Engineer: The target is an ABM domain-containing protein from Eubacteriales: MLTWNVTYHTKPGQRTAFYEALTQLGVRENSLQEEGSVKYDYYFDAQDPNALLLVETWTEPALQEAHCQTELFARLQVLKVKYCADVTIDKFNY

The starting antibody Fv, with heavy (HC) and light (LC) chains each numbered sequentially, is: VH: EVQLVQSGAEVKKPGSSVKVSCKASGYKFTSHYLSWVRQAPGQGLEWMGEIYPRRGNTYYAQKFQGRVTITADESTSTAYMELSSLRSEDTAVYYCARVSSQFAFGVLYWGQGTLVTVSS VL: NFMLTQPHSVSESPGKTVTISCTRSSGNILSNFVQWYQQRPGSAPTTVIYRFDERFSGVPDRFSGSIDSSSNSASLTISGLKTEDEADYYCQSLNISRDIAVFGGGTKLTVL

The predicted pose of the binder on its target:
């Protein structure tokens, strides 16, 4: 089992627009259909209006690695460039 | 303005260790990964490892596992790289660099480099 | 793990255009962002391109980055070559799932 806490540090004022773009691309719904996907949920940071948290959980590390090779993930990279200044990841294996 | 200022050049004997410092300014030190990259004379860039100062998480290249220790001091906004059991092939310029957790997503800034010479 | 392969050297005349390739050995080039660094002799590297094609602050627009999915490669293109562009150029990517930073071997650009 692994969980990644992915914090998207959006450009100023862009958090809502970034989340709407993720929703339009269907990132959550399509990621949840992938083999080994257990959780793929977004959270608005209560203190930082330019921070969006993704919590993703996978049954096996190799399946999360496969997720990073998908066409959906490639399209997600384009959104990160447009809306985000940085991305940080906390990784938890268990 | 982001600045990474490294400690001065060092000359070391084989079998000893070296500790290079990297003082960061112009950004929130705890919010960004800081990496160490070295370059032997006439050679390319070689990633050694990185630290996330807020949590102290470290990641090391397999080649350096067991010989390199990367630390950070939040109170001084300073990262350190210690390399032990030095050999002549460890002669290189050592750079610190500010990166995101993806190493490649955020804006990357480089320190000026620290020459470490390992000779008898 | 994957490798990034660059030509060892390229050369071209002032005012011309050069392209430096960076080919990923396994996995998809699009899965991790590609950066480009410039290193002049005796100097620390500086970032010229990040996130595939975005120019770092202060970098002239004659520098551009691109991706070719069919060859699984990234490219740095420098148009209107100037003598000050003579440097070593490195591509870099990350295997984010394994926390491994990967540098290309470097390309020496000579401006004749």
């Amino acid at each position: 089992m692994l969980t990644w806490n992915v914090t998207y540090h959006t450009k100023p004022g862009q958090r809502t627009a970034f989340y709407e773009a993720l929703t339009q691309l269907g990132v959550r719904e399509n990621s949840l259909q992938e083999e080994g996907s257990v959780k793929y949920d977004y959270y608005f940071d209560a203190q930082d209006p330019n921070a969006l948290l993704l919590v993703e959980t996978w049954t096996e590390p190799a399946l999360q690695e496969a997720h990073c090779q998908t066409e959906l993930f490639a399209r997600l990279q384009v959104l990160k460039v447009k809306y985000c200044a940085d991305v940080t990841i906390d990784k938890f294996n268990y | 303005e982001v600045q990474l200022v490294q400690s001065g050049a060092e000359v070391k004997k084989p079998g000893s260790s070296v500790k290079v410092s990297c003082k960061a300014s112009g950004y929130k030190f705890t919010s960004h990964y800081l990496s160490w990259v070295r370059q032997a004379p006439g050679q390319g860039l070689e990633w050694m490892g990185e630290i996330y100062p807020r949590r102290g998480n470290t990641y090391y290249a397999q080649k350096f596992q067991g010989r390199v220790t990367i630390t950070a001091d939040e109170s001084t906004s300073t990262a350190y790289m210690e390399l032990s059991s030095l050999r002549s092939e460890d002669t290189a310029v050592y750079y610190c660099a500010r990166v995101s957790s993806q190493f490649a997503f955020g804006v990357l800034y480089w320190g000026q480099g620290t020459l470490v010479t390992v000779s008898s | 793990n994957f490798m990034l392969t660059q030509p060892h050297s390229v050369s071209e005349s002032p005012g011309k255009t050069v392209t430096i390739s960076c080919t990923r050995s396994s996995g998809n080039i699009l899965s991790n962002f590609v950066q480009w660094y410039q290193q002049r002799p005796g100097s620390a590297p500086t970032t010229v391109i990040y996130r595939f094609d975005e120019r770092f602050s202060g970098v002239p627009d004659r520098f551009s980055g691109s991706i070719d999915s069919s060859s699984n490669s990234a490219s740095l293109t420098i148009s209107g070559l100037k003598t000050e562009d003579e440097a070593d150029y490195y591509c870099q990517s990350l295997n984010i799932s394994r926390d491994i930073a990967v540098f290309g071997g470097g390309t020496k650009l000579t401006v004749l």

Analyst: All structures and binding outcomes here are computed predictions, not experimental measurements.

Engineer: Does replacing HC glutamine 102 with phenylalanine, in CDR-H3, disrupt association with the target?

Analyst: Yes, predicted association is disrupted. Neither version settles into a reliable pose, so contacts cannot explain why. The starting antibody remains the working design.

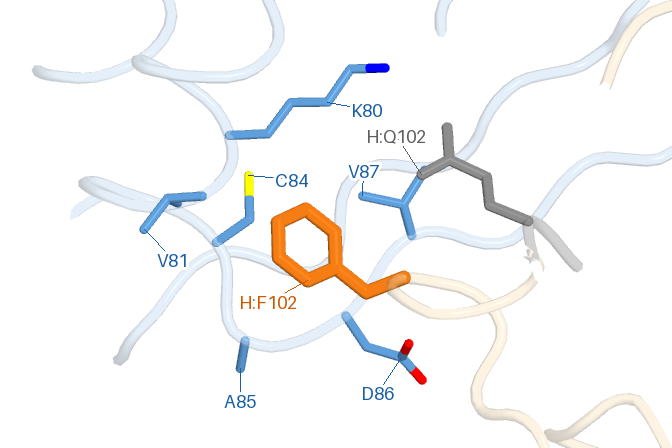
HC glutamine 102 to phenylalanine near target Lys80, Val81 and Val87, with the old binder overlaid on the new pose, the old side chain gray, the new orange and target residues blue. Only one of the repeated predictions is pictured each time, with dashes for its possible hydrogen bonds; the text goes by what most predictions agree on, which may be fewer bonds.

Engineer: Gain, loss or no change from LC serine 31 to methionine together with LC phenylalanine 33 to serine, both in CDR-L1?

Analyst: A predicted loss, so neither is kept. The antibody's placement is still uncertain, and the effects of the two replacements cannot be separated.

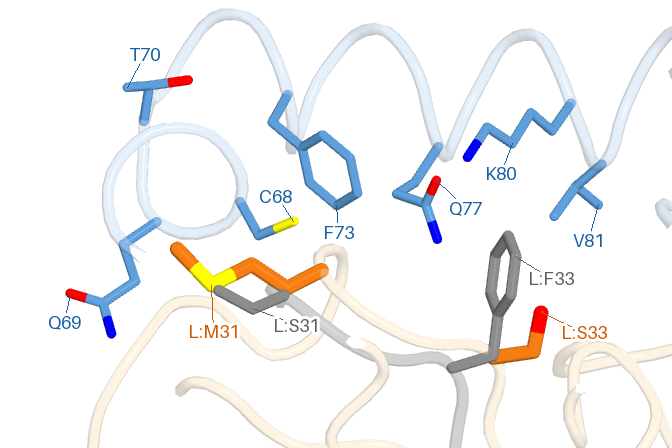
LC serine 31 to methionine and phenylalanine 33 to serine, with target Cys68, Phe73, Gln77 and Val81.

Engineer: How would you describe the impact of HC serine 100 to phenylalanine, in CDR-H3?

Analyst: Negative for binding, the predictions suggest. With no dependable pose before or after, there is no structural explanation to offer. HC Ser100 stays.

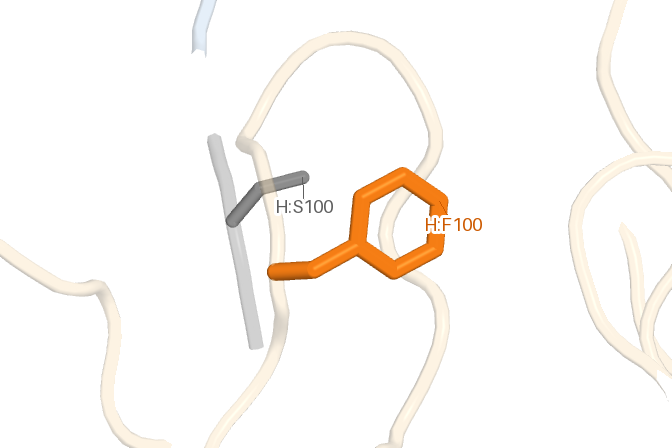
HC serine 100 to phenylalanine, with the old binder overlaid on the new pose and no target residue near enough to show.

Engineer: Would a variant with LC phenylalanine 33 to leucine in CDR-L1 and LC phenylalanine 56 to proline in CDR-L2 be preferred over the working design?

Analyst: Yes, it is predicted to bind better, and both replacements carry forward. A credible pose now emerges, with LC Leu33 grazing target Gln77 and Val81, while LC Pro56 makes no lasting target contact. The smaller leucine may fit better against that helix, or proline may steady its own loop, but this round isolates neither.

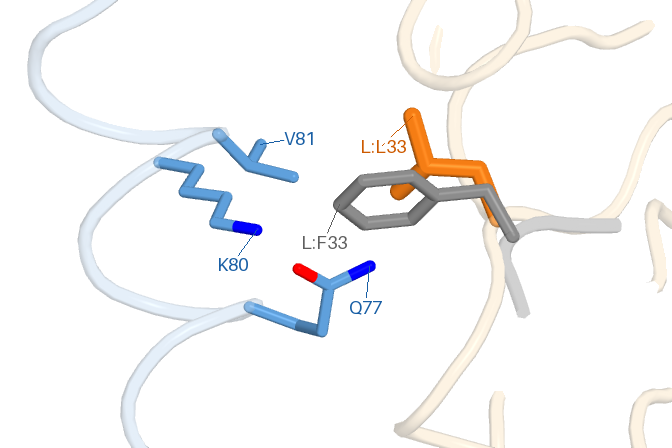
LC phenylalanine 33 to leucine, with target Gln77, Lys80 and Val81.

Engineer: Does LC asparagine 28 to tyrosine, in CDR-L1, disrupt association?

Analyst: No, predicted association is promoted, and tyrosine joins the working design. LC Asn28 hydrogen-bonds to target Glu71 and rests against Ala74, whereas the tyrosine lies across target Gln69, Thr70, Glu71 and Ala74. The ring's broad surface plausibly outweighs the lost bond. Elsewhere, LC Leu30 meets target Val78 and LC Arg51 bonds to the backbone of target Ala85, although LC Ser31 loses its bond to the backbone of target Cys68.

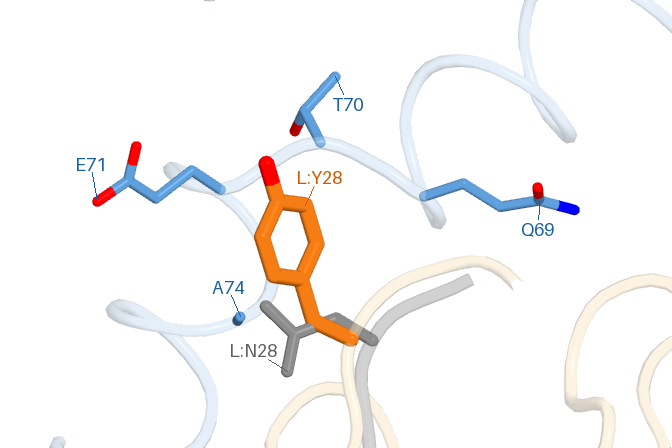
LC asparagine 28 to tyrosine, with target Gln69, Thr70, Glu71 and Ala74.

Engineer: Gain, loss or no change from LC arginine 51 to isoleucine, in CDR-L2?

Analyst: A large predicted loss. LC Arg51 hydrogen-bonds to the backbone of target Ala85, and with isoleucine the antibody can no longer be placed reliably. A short hydrocarbon side chain cannot donate that bond, which suggests the arginine is an anchor. It stays.

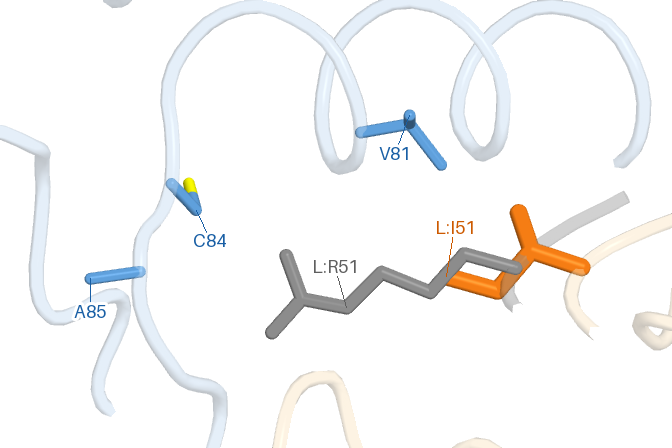
LC arginine 51 to isoleucine, with target Val81, Cys84 and Ala85.

Engineer: What impact does HC glutamine 102 to tyrosine have on binding?

Analyst: Most likely negligible, as modelled. HC Gln102 sits against target Thr88, while tyrosine leans on neighboring Ile89. LC Ser31 regains its bond to target Cys68, but LC Ile96 loses contact with target Ile89. These exchanges may simply cancel, and the working design keeps glutamine.

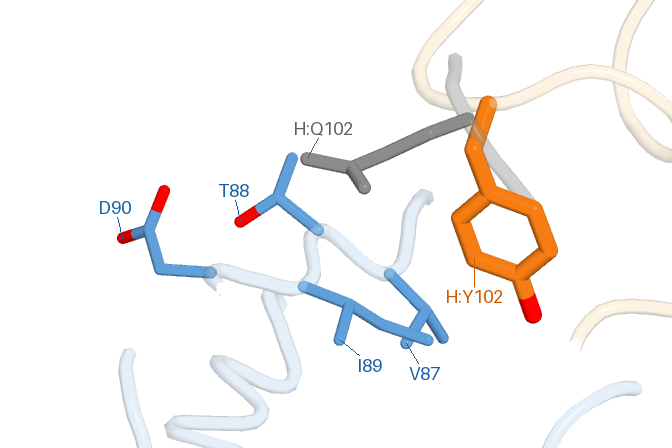
HC glutamine 102 to tyrosine, with target Val87, Thr88, Ile89 and Asp90.

Engineer: Would HC phenylalanine 103 to tryptophan, in CDR-H3, be preferred for engaging the target?

Analyst: Yes, it is expected to bind better, and it is adopted. HC Phe103 nestles against target Lys80 and Val87. Tryptophan keeps those contacts and extends to target Val81 and Asp86, so its larger ring system probably covers the junction of helix and strand more fully. The bond from LC Ser31 to the backbone of target Cys68 also returns.

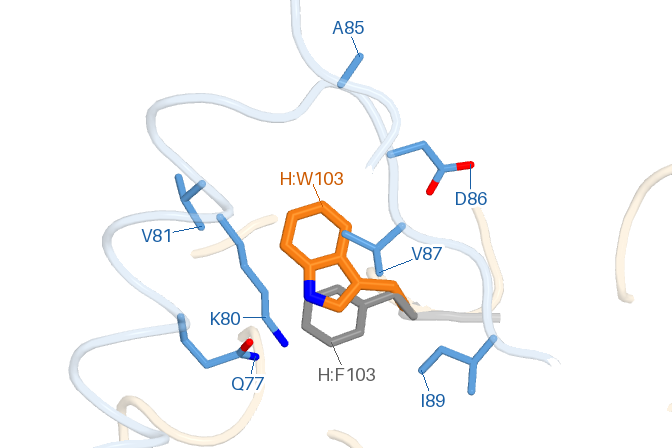
HC phenylalanine 103 to tryptophan, with target Lys80, Val81, Asp86 and Val87.

Engineer: Does LC serine 97 to arginine, in CDR-L3, disrupt association?

Analyst: Yes, severely, according to the prediction. LC Ser97 hydrogen-bonds to target Gln64 and fits against Glu65, while the arginine variant has no trustworthy pose. A nearby glutamate might seem to invite a positive charge, but the site probably lacks room for so long a side chain. Serine is retained.

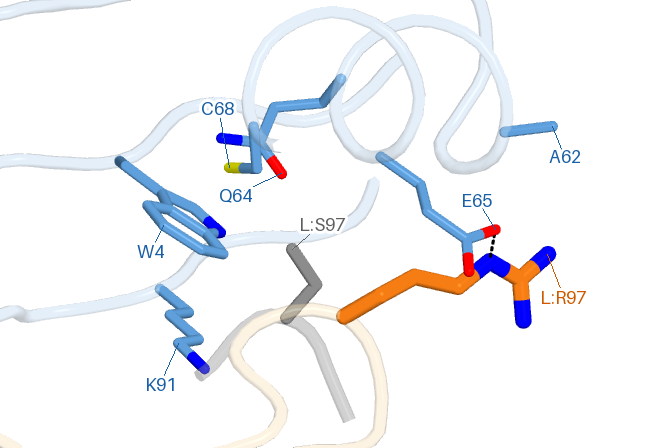
LC serine 97 to arginine, with target Trp4, Gln64, Glu65 and Lys91.

Engineer: Gain, loss or no change from reverting LC tyrosine 28 to asparagine?

Analyst: A computed loss, so tyrosine stays. Its spread over target Gln69 through Glu71 and Ala74 shrinks to faint contact with Glu71 and Ala74, and LC Leu30 parts from target Val78. This supports the value of the ring even with HC Trp103 present.

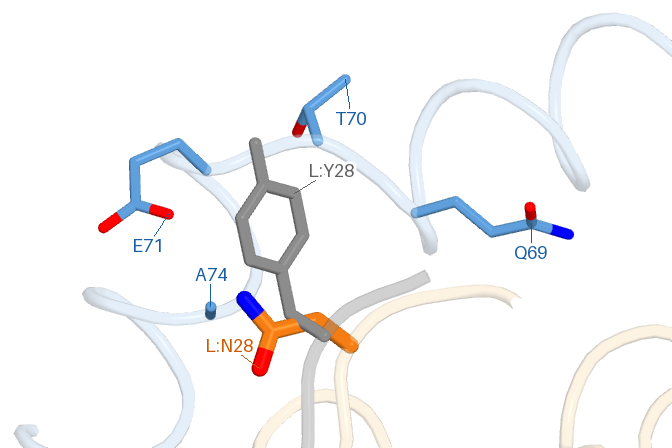
LC tyrosine 28 to asparagine, with target Gln69, Thr70, Glu71 and Ala74.

Engineer: How would you describe the impact of HC glutamine 102 to tyrosine now that its neighbor is tryptophan?

Analyst: Most likely negative for predicted binding, and glutamine remains. Here HC Gln102 only brushes target Ile89, whereas tyrosine presses against it and hydrogen-bonds to target Lys91. Those added contacts do not explain the decline. A replacement that is neutral in one background can be costly in another.

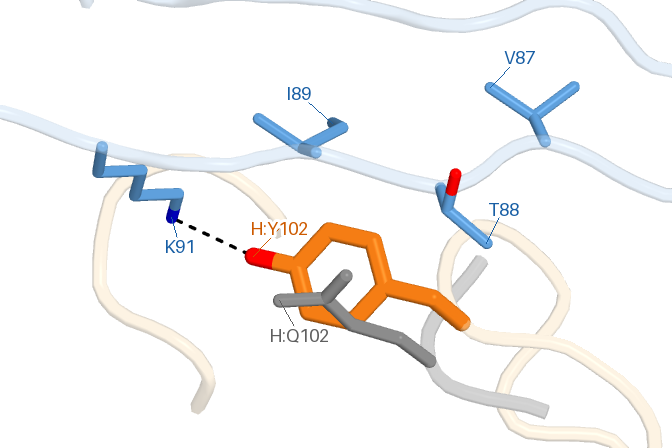
HC glutamine 102 to tyrosine, with target Val87, Thr88, Ile89 and Lys91.

Engineer: Would LC serine 31 to arginine be preferred over the working design?

Analyst: No, the working design is predicted to bind far better. LC Ser31 bonds to the backbone of target Cys68, tucks against target Phe73 and uses its own backbone to bond to target Gln77. With arginine, no convincing pose remains, perhaps because its bulk prevents this close approach.

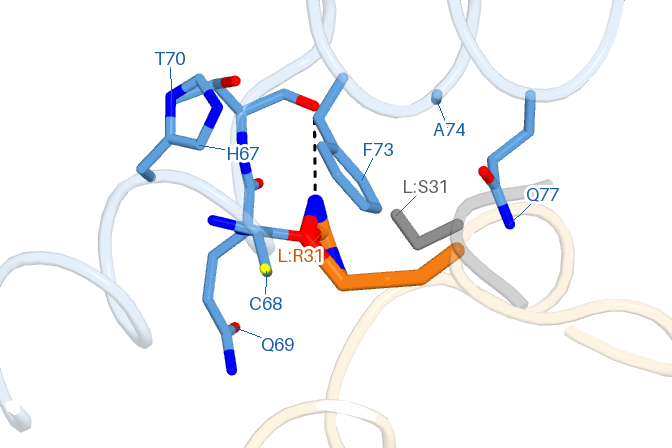
LC serine 31 to arginine, with target Cys68, Phe73 and Gln77.

Engineer: Does LC serine 31 to lysine disrupt association?

Analyst: Yes, modelled association is badly disrupted, so serine is kept. Its contacts with target Cys68, Phe73 and Gln77 again give way to an uncertain pose. Lysine and arginine are both long and positive, so size, charge or both could be responsible.

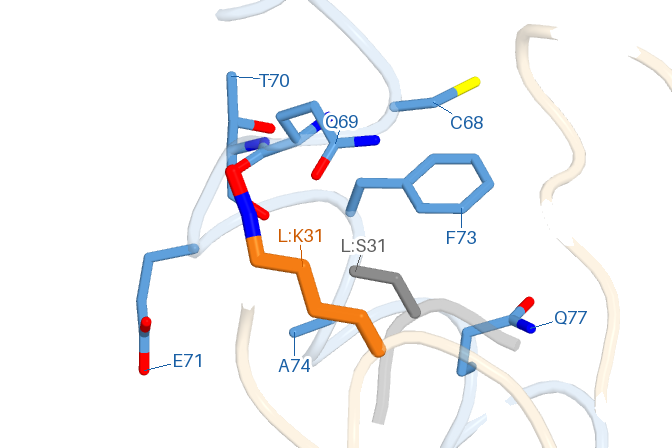
LC serine 31 to lysine, with target Cys68, Phe73 and Gln77.

Engineer: Gain, loss or no change from HC serine 100 to leucine?

Analyst: Essentially no change in predicted binding, and leucine is not adopted. Neither residue touches the target consistently, so the extra hydrophobic surface seems to have no partner. LC Arg51 loses a bond to the backbone of target Val81, without evident cost.

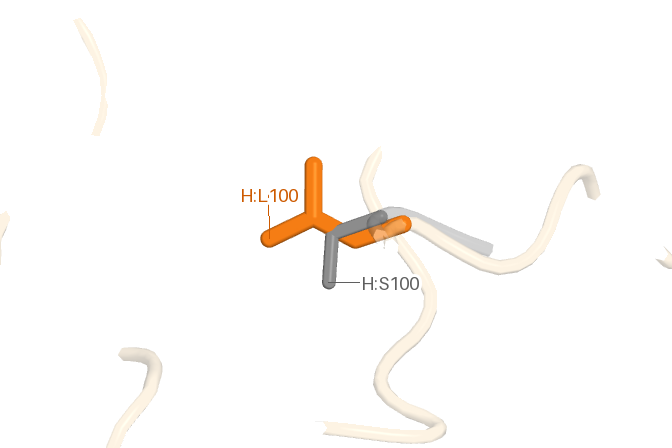
HC serine 100 to leucine, with no target residue near enough to show.

Engineer: What is the impact of LC leucine 94 to lysine, in CDR-L3?

Analyst: Most likely positive, by the prediction, and lysine carries forward. Neither side chain holds a contact with the target. Elsewhere, hydrogen bonds appear from LC Arg24 to target Gln69 and from LC Asn95 to target Glu65, while LC Ile96 leaves target Ile89. The benefit may be indirect, through a shift in the loop.

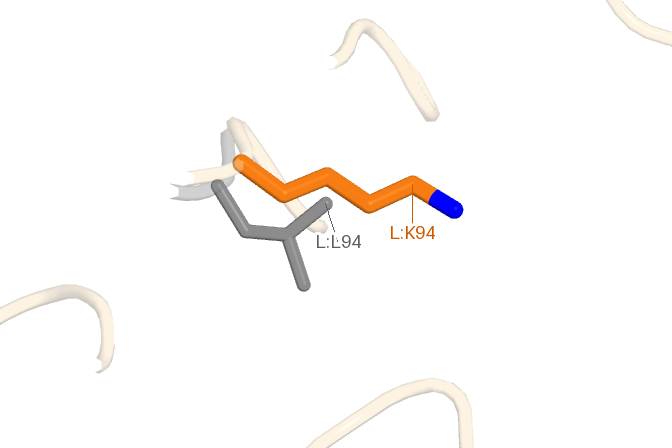
LC leucine 94 to lysine, with no target residue near enough to show.

Engineer: Would HC alanine 104 to tyrosine, in CDR-H3, be preferred over the working design?

Analyst: Yes, its computed binding is better, and it is kept. HC Ala104 skims target Asp86, yet tyrosine has no persistent target contact. LC Ile96 returns to target Ile89, LC Arg24 loses its bond to target Gln69, and LC Arg51 comes near the like charge of target Lys11. These mixed changes do not clearly explain the gain, though tyrosine might support the loop's shape.

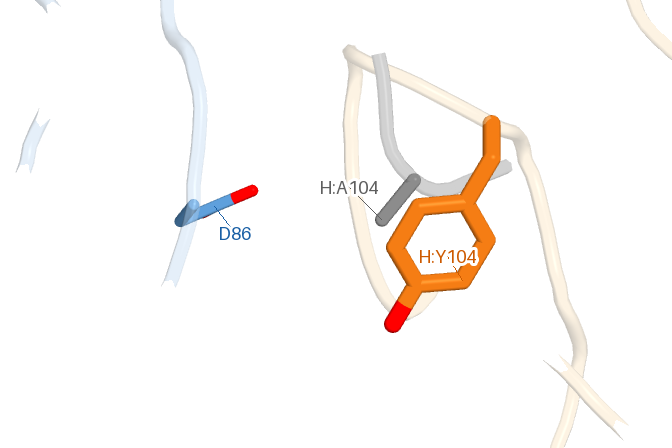
HC alanine 104 to tyrosine, with target Asp86.

Engineer: Which design is best overall?

Analyst: The one combining HC Trp103 and Tyr104 with LC Tyr28, Leu33, Pro56 and Lys94. It is predicted to bind far better than the start, with a confidently modelled interface: VH: EVQLVQSGAEVKKPGSSVKVSCKASGYKFTSHYLSWVRQAPGQGLEWMGEIYPRRGNTYYAQKFQGRVTITADESTSTAYMELSSLRSEDTAVYYCARVSSQWYFGVLYWGQGTLVTVSS VL: NFMLTQPHSVSESPGKTVTISCTRSSGYILSNLVQWYQQRPGSAPTTVIYRFDERPSGVPDRFSGSIDSSSNSASLTISGLKTEDEADYYCQSKNISRDIAVFGGGTKLTVL

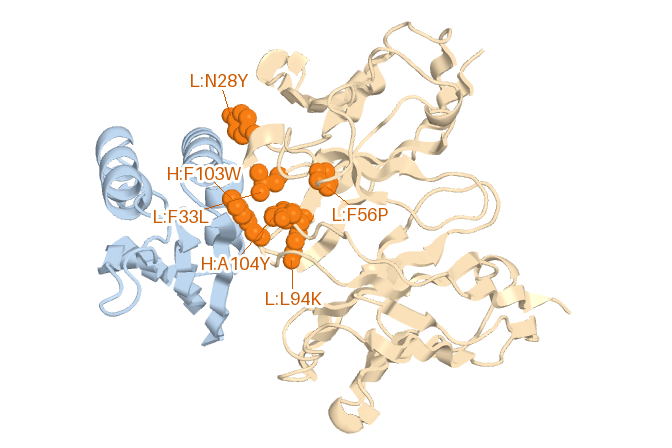
The whole final complex, with the target pale blue, the binder pale orange and side chains that differ from the start as orange spheres.

Engineer: What does this target want from a binder?

Analyst: The predictions favor broad aromatic rings at LC 28, over target Gln69 through Glu71 and Ala74, and at HC 103, over target Lys80, Val81, Asp86 and Val87. Between them, hydrophobic LC Leu30, Leu33 and Phe52 cover the target helix at Ala74, Val78 and Val81.

They also favor small, hydrogen-bonding serines at LC 31 and 97, and arginine at LC 51 to reach the backbone of target Val81, Cys84 and Ala85. HC Gln102 bonds to the backbone of target Ile89. Salt bridges join LC Arg98 to target Glu65 and LC Asp99 to target Lys91, though no round tests them. LC Lys94 and HC Tyr104 appear to help indirectly.

For predicted binding, avoid long positive side chains at LC 31 and 97, and avoid trading LC Arg51 for a hydrophobic residue such as isoleucine. Aromatic rings at HC 102 and hydrophobic bulk at HC 100 are neutral at best among the replacements tried.